# A nanobody interface on a LytTR family regulator

The target is a LytTR family transcriptional regulator from Bacillaceae, or possibly one domain of it. The site combines a helix, running from H103 to R115, with neighboring strands that carry V34 and C119 through N122.

Target sequence: MRATIKLEMLVDVTAENKYAMGAEIFVAGELVKVASLYVTAESGNQAIYLAIARVLEELPNEVDSVLFRSSHRQFIKRTKLRERFEVIADGKTLYFQKVRKQHIALLLADDAIKRQADCIANI

Starting nanobody: QVQLVESGGGLVQPGGSLRLSCAASRSISGVFKVGWYRQAPGKERESVASHFSDGTIYYADSVKGRFTISRDNAKNTVYLQMNSLKPEDTAVYYCTTLSLSEKRGSWGQGTQVTVSS

Co-folded model of the target and the binder:
Amino acid sequence: MRATIKLEMLVDVTAENKYAMGAEIFVAGELVKVASLYVTAESGNQAIYLAIARVLEELPNEVDSVLFRSSHRQFIKRTKLRERFEVIADGKTLYFQKVRKQHIALLLADDAIKRQADCIANI
Amino acid sequence: QVQLVESGGGLVQPGGSLRLSCAASRSISGVFKVGWYRQAPGKERESVASHFSDGTIYYADSVKGRFTISRDNAKNTVYLQMNSLKPEDTAVYYCTTLSLSEKRGSWGQGTQVTVSS
Repeated sequence: MRATIKLEMLVDVTAENKYAMGAEIFVAGELVKVASLYVTAESGNQAIYLAIARVLEELPNEVDSVLFRSSHRQFIKRTKLRERFEVIADGKTLYFQKVRKQHIALLLADDAIKRQADCIANI
Repeated sequence: QVQLVESGGGLVQPGGSLRLSCAASRSISGVFKVGWYRQAPGKERESVASHFSDGTIYYADSVKGRFTISRDNAKNTVYLQMNSLKPEDTAVYYCTTLSLSEKRGSWGQGTQVTVSS
């Protein structure tokens, strides 16, 4: 079973080491959850790592392959991403694709900045 | 939790029109998304139209150009105008909201739309 994750990041310019991540979580082509995450991290790359780890925890056990789609520059460097995420993949096959900005995921990230708190919501 | 009540469903000829209404028990101006889903017999439910908090609107490809979602925040009501109806539009239509502050979606009981000659 395959999941697709639309993932975007914003920096909270009003706070040190704070990043916001928005995610739309699709399982078998259906949107099942959204995430609006407010993350403390030393860098944007670390914030993305923490967000991906958090999203993987939300997937059904039946999911064995996951496609992450993001506009973030890190997604150009697929080999580095696969190496970085090998430990948290927990037997899942992870794919990464650089895409143009994804409006709904950015709106979820913006909500996290406004609330300064995490939210994961079922559809 | 917001309560949602759909109305306006019914039997209509192919090519006809219907307007669905969804009355919300509380303000919907602050929710992340309002929308319409449908489920036909023996099929999985599908998103039909979504209206996001920033005004962005999305439609399923199968209904683009025929269906229009709108909302009236003063009346706490969401609408779905359905034109040029086809037999494949036959389904139960559900009004939905997604509230991030409440960490949940809410669903109405549904209204039947049947498109048949």

Residues are numbered sequentially along each chain, not by an antibody scheme. All structures and outcomes here are model predictions, untested by experiment.

At the start, the binder's CDR1 and CDR2 lie against the target helix, while CDR3 reaches across to the strands. Each candidate is built from the best design so far, called the parent, and compared with it. Changes always refer to binder residues.

## The helix face and its border with the strands

The first candidate is S53T/Y58F/L100F. In CDR2, S53 grazes target L107 and Y58 grazes H103 and I104, while L100 in CDR3 sits against target L108, D111 and C119. The predicted verdict is detrimental. No reliable pose emerges, and although a ring at 100 may be too bulky, the three changes cannot be separated.

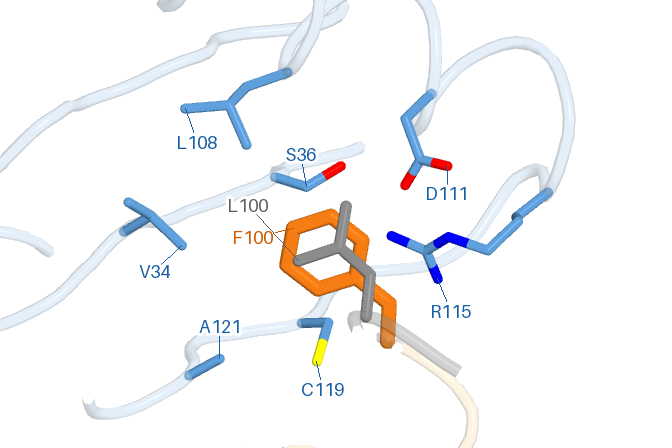
L100F near target L108, D111 and C119, with the old side chain gray, the new one orange and target residues blue. These views use one predicted model apiece and draw its polar contacts as dashes; the discussion ignores those that don't recur across predictions.

Consider F32A, which removes a CDR1 ring resting on target I104, L107 and L108. It tends to worsen predicted binding, and the complex has no dependable pose. Alanine is probably too small to cover this hydrophobic patch.

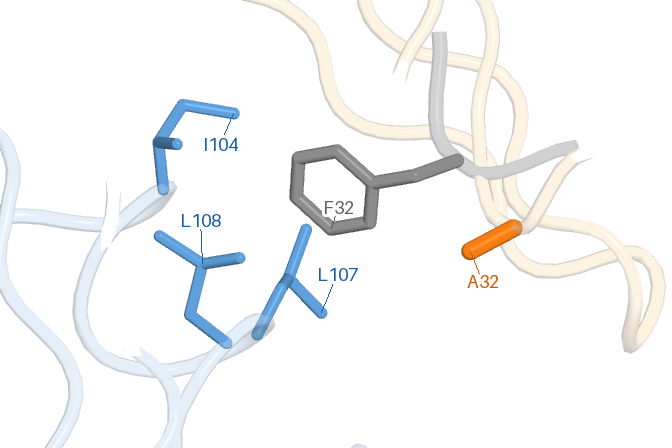
F32A beside target I104, L107 and L108.

F52K/Y58R/K103R replaces F52, which leans on target I104, the lightly touching Y58, and CDR3's K103, which lies against target C119. The computed effect on binding is detrimental, with no clear placement. Trading two aromatics for positive charges beside a nonpolar patch is a plausible cause, though neither swap is isolated.

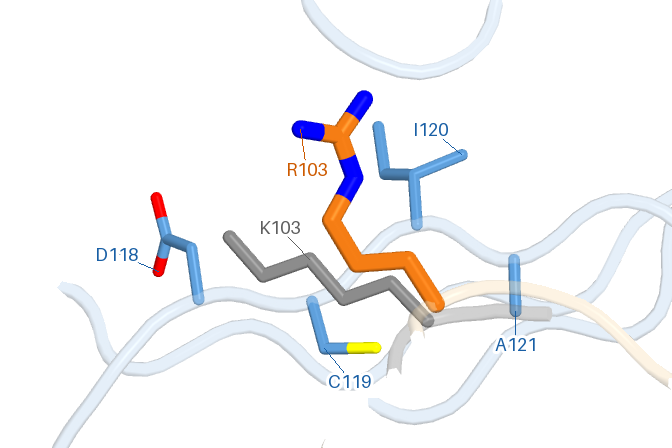
K103R near target D118 to A121, with the variant laid onto the parent's pose.

## CDR3 and the surrounding loops

S99D changes a CDR3 serine that makes no consistent contact with the target. The predicted call is favorable, and this candidate becomes the parent. D99 makes no lasting contact either, but binder K103 gains a backbone hydrogen bond with target N122. K103 also leaves target C119, and binder L98 leaves I123. The aspartate may act indirectly, by adjusting the loop's shape.

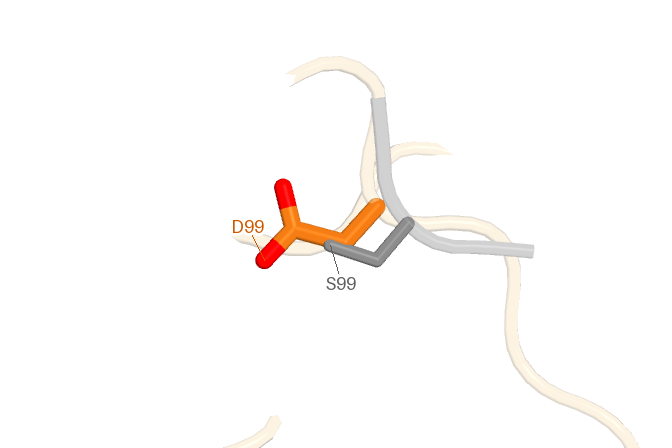
S99D, with no target residue close enough to be drawn.

F32L/L100F/G105I alters the ring on the target helix, the leucine against L108, D111 and C119, and a CDR3 glycine whose backbone bonds to target N122. This binder is predicted to engage the target much less tightly than the parent. It has no trustworthy pose. L100F has now appeared in two losing candidates, which makes it a suspect without proving the case.

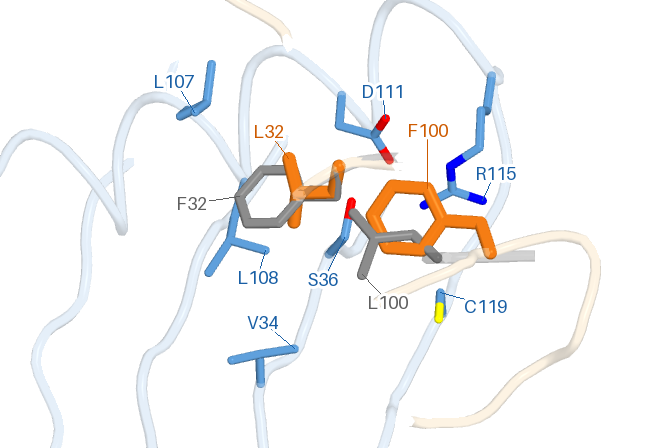
L100F and F32L near target V34, L107, L108 and D111, laid onto the parent's pose.

F32G/D54G/R104Y removes the same ring and CDR2's D54, which hydrogen-bonds to target H103 and touches L107. It also replaces R104, which brushes target A121 and N122. The candidate is expected to underperform the parent badly, and no convincing complex forms. Two glycines likely strip away helix contact and loosen the loops.

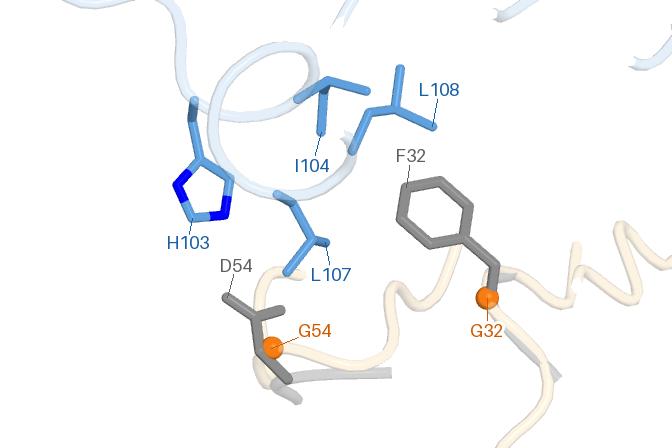
F32G and D54G by target H103, I104, L107 and L108, laid onto the parent's pose.

In F32R/F52E/E102D, both phenylalanines sit on target I104 and L107, with F32 also on L108, while CDR3's E102 only skims C119 and A121. The modelled verdict is strongly detrimental, with the pose unresolved. Burying charged groups against these nonpolar side chains would mean shedding water for little return, which may explain the loss.

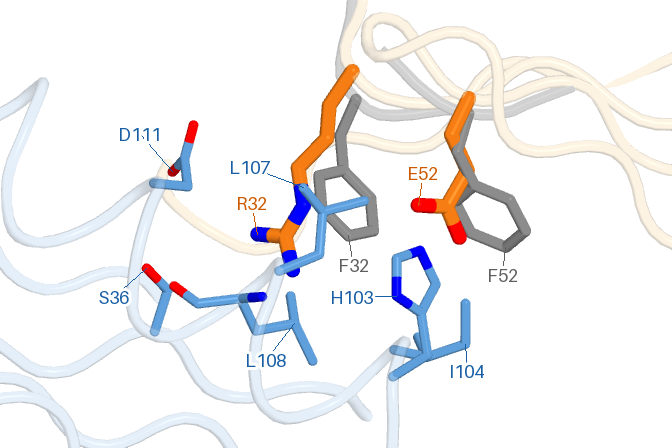
F32R and F52E near target I104, L107 and L108, laid onto the parent's pose.

Consider K103Y, at a residue whose backbone bonds to target N122. It tends to worsen predicted binding sharply, leaving no reliable pose. Tyrosine could in principle make the same backbone bond, so the contacts do not explain the result. The loop may accommodate a rigid ring poorly here.

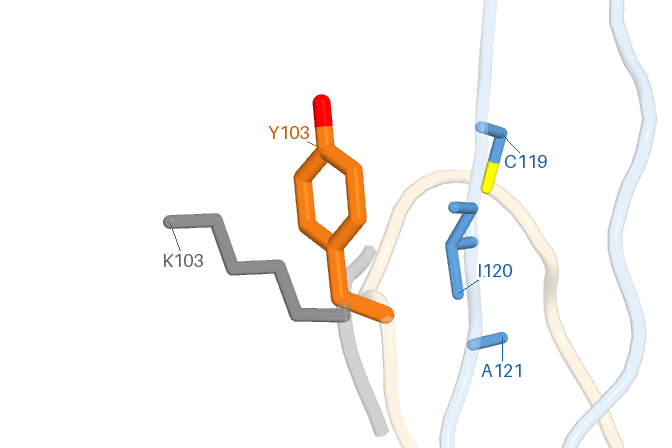
K103Y beside target C119, I120 and A121.

F32D/S53R/K103R changes the ring on the helix patch, the serine grazing target L107 and the lysine bonded to N122. The predicted effect is severely detrimental, and the binder finds no settled position. Aspartate is a poor chemical match for the patch, though either arginine could contribute.

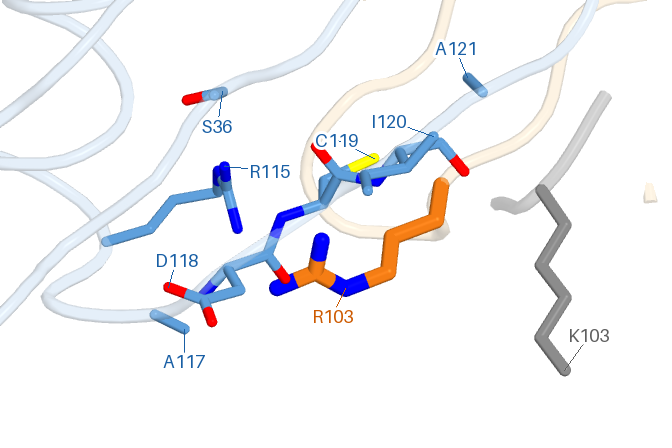
K103R near target R115 and A117 to A121, laid onto the parent's pose.

K33A/L100M/G105I changes CDR1's K33, which has no regular target contact, along with L100, against target L108, D111 and C119, and G105, backbone-bonded to N122. The predicted call is strongly favorable, and this becomes the parent.

Binder A33 still makes no steady contact. M100 keeps target L108 and C119, trading D111 for V34 and A121. I105 retains the backbone bond and lays its side chain against target K33, V34, A121, N122 and I123. The pose shifts: binder D54 and T56 lose their hydrogen bonds to target H103, and D54 leaves L107. Meanwhile F32 reaches target D111, framework Y37 meets L31, and framework E44 hydrogen-bonds to T4.

Greater nonpolar coverage of the strands is the likely benefit, but no change can take sole credit. G105I also appeared in a losing candidate, so its companions matter.

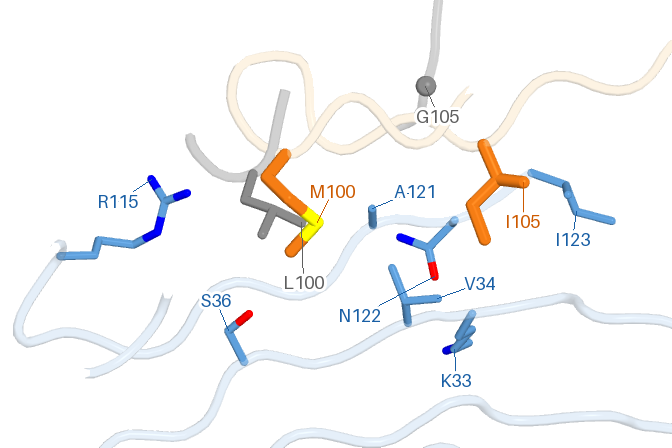
L100M and G105I against target K33, V34 and A121 to I123.

## CDR1 and CDR2 along the helix

F32L/Y58K/S101E acts on F32, now against target L107, L108 and D111, on Y58, now resting on H103 and I104, and on CDR3's S101, which has no stable contact. This binder is predicted to engage much less tightly than the parent.

L32 keeps the two target leucines, K58 keeps only H103, and E101 just reaches R115. Binder F52 and T56 gain contact with H103, and M100 with D111. However, the framework loses Y37's contact with target L31, E44's bond to T4 and R45's backbone bond to G29. Weaker anchoring on that side may contribute.

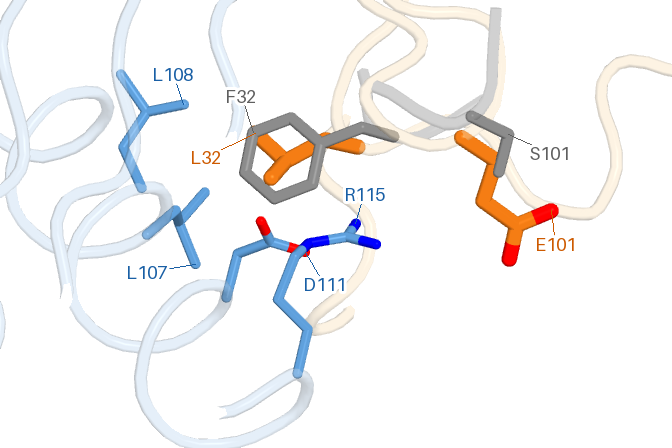
F32L and S101E near target L107, L108, D111 and R115.

F32D/Y58M/R104L replaces those same two aromatics on the helix, plus the arginine skimming target A121 to I123. The candidate is computed to fall far short of the parent and yields no credible pose. Aspartate at 32 would face target leucines and the like-charged D111, a likely liability among the three changes.

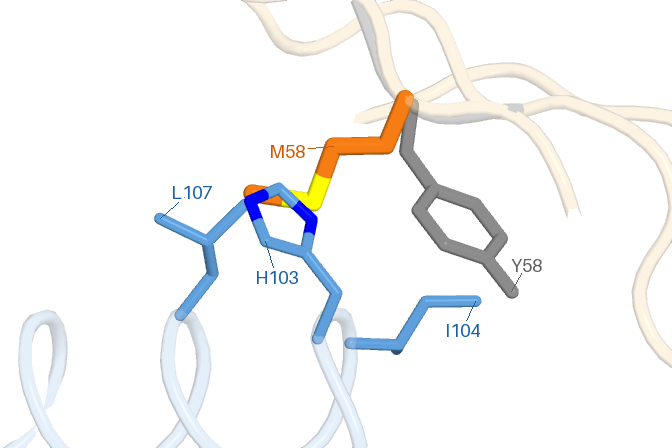
Y58M near target H103, I104 and L107, laid onto the parent's pose.

F52W/L98E/K103Y changes F52, on target I104 and L107, CDR3's L98, on V34, and K103, which again touches C119 and still bonds to N122. The predicted verdict is strongly detrimental, with no firm placement. K103Y was costly alone in an earlier parent and might suffice here, while a glutamate against V34 could add to the penalty.

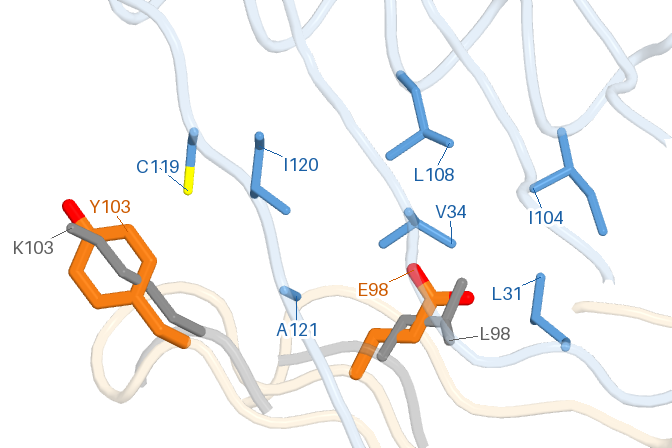
K103Y and L98E near target V34 and C119 to A121, laid onto the parent's pose.

Consider F32M, at the ring touching target L107, L108 and D111. It tends to leave predicted binding about the same, so the parent stays. Methionine keeps all three contacts, suggesting that nonpolar bulk matters more than aromaticity. Binder F52 gains H103, and D54 regains H103 and L107. The framework contacts with target L31, T4 and G29 disappear, so losing them does not necessarily lower predicted binding.

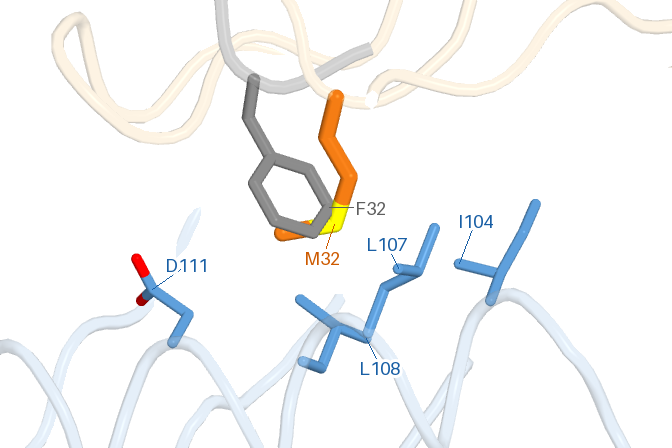
F32M beside target I104, L107, L108 and D111.

Y58K alone replaces the tyrosine lying on target H103 and I104. Its modelled effect is detrimental. K58 keeps only I104, and the pose shifts: binder F32 trades D111 for I104, D54 returns to H103 and L107, and Y37 and E44 lose L31 and T4. A broad ring probably seats this end of the helix better than a flexible, charged chain.

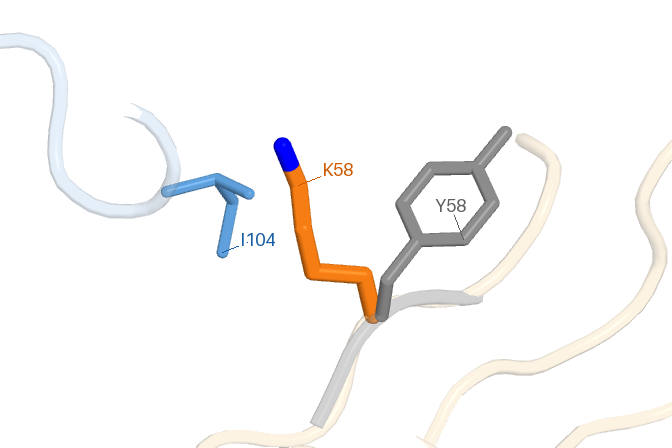
Y58K beside target I104, with the parent laid onto the new pose.

F32L/S50A/S101E changes the ring on target L107, L108 and D111, a CDR2 serine grazing I104, and the serine at 101, which lacks steady contact. The predicted call is favorable, and the candidate is kept.

L32 rests only on D111, A50 still grazes I104, and E101 has no consistent partner. Elsewhere, binder D54 forms a salt bridge with target K114, though it also nears the like-charged D110. Binder R104 hydrogen-bonds to the backbone of target I123, while binder W107 loses its hydrogen bond to the backbone of L31. The gain appears indirect. F32L and S101E fared badly alongside Y58K, which points to that lysine, a benefit from S50A, or both.

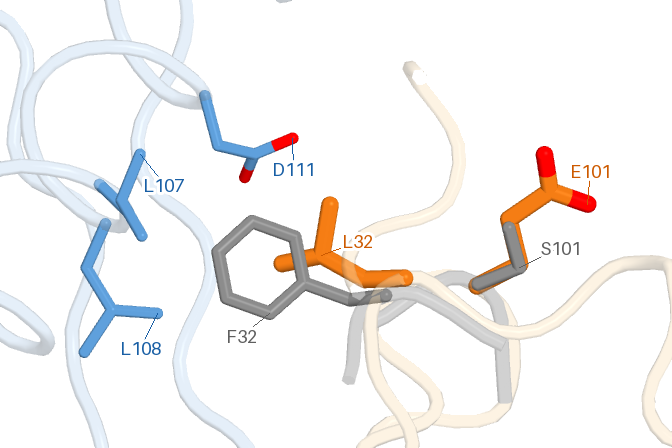
F32L and S101E near target L107, L108 and D111.

## The assembled interface

The best design carries F32L/K33A/S50A/S99D/L100M/S101E/G105I. It is predicted to bind far better than the start, with a confidently modelled interface.

Final nanobody: QVQLVESGGGLVQPGGSLRLSCAASRSISGVLAVGWYRQAPGKERESVAAHFSDGTIYYADSVKGRFTISRDNAKNTVYLQMNSLKPEDTAVYYCTTLDMEEKRISWGQGTQVTVSS

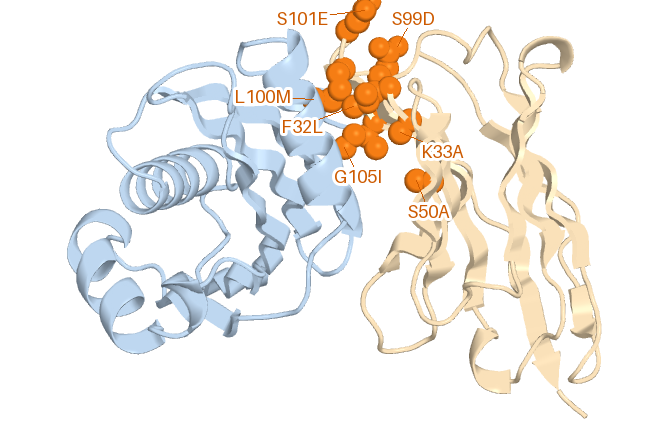
The final complex, with the target pale blue, the binder pale orange and side chains that differ from the start as orange spheres.

## What this target wants

On the strands, the predictions favor nonpolar CDR3 side chains: L98 and M100 on target V34, and I105 spanning V34 and A121 to I123. Binder positions 103 and 105 both make backbone hydrogen bonds to target N122. They also favor aspartate at 99, despite its lack of direct contact.

On the helix, the predictions favor a sizeable hydrophobic residue at binder position 32, whether phenylalanine, methionine or, in the right company, leucine. The best design keeps F52 on target L107 and Y58 on H103 and I104. Polar pairs line the edges, with binder D54 meeting target K114, D61 meeting R100, R45 meeting E30, Y37 meeting E24 and E44 meeting T4.

The clearest changes to avoid are alanine at 32, lysine at 58 and tyrosine at 103, each predicted to hurt on its own. Charges at 32, 52 or 98, glycine at 32, phenylalanine at 100 and arginine at 103 appear only in losing combinations, so the case against them is less certain.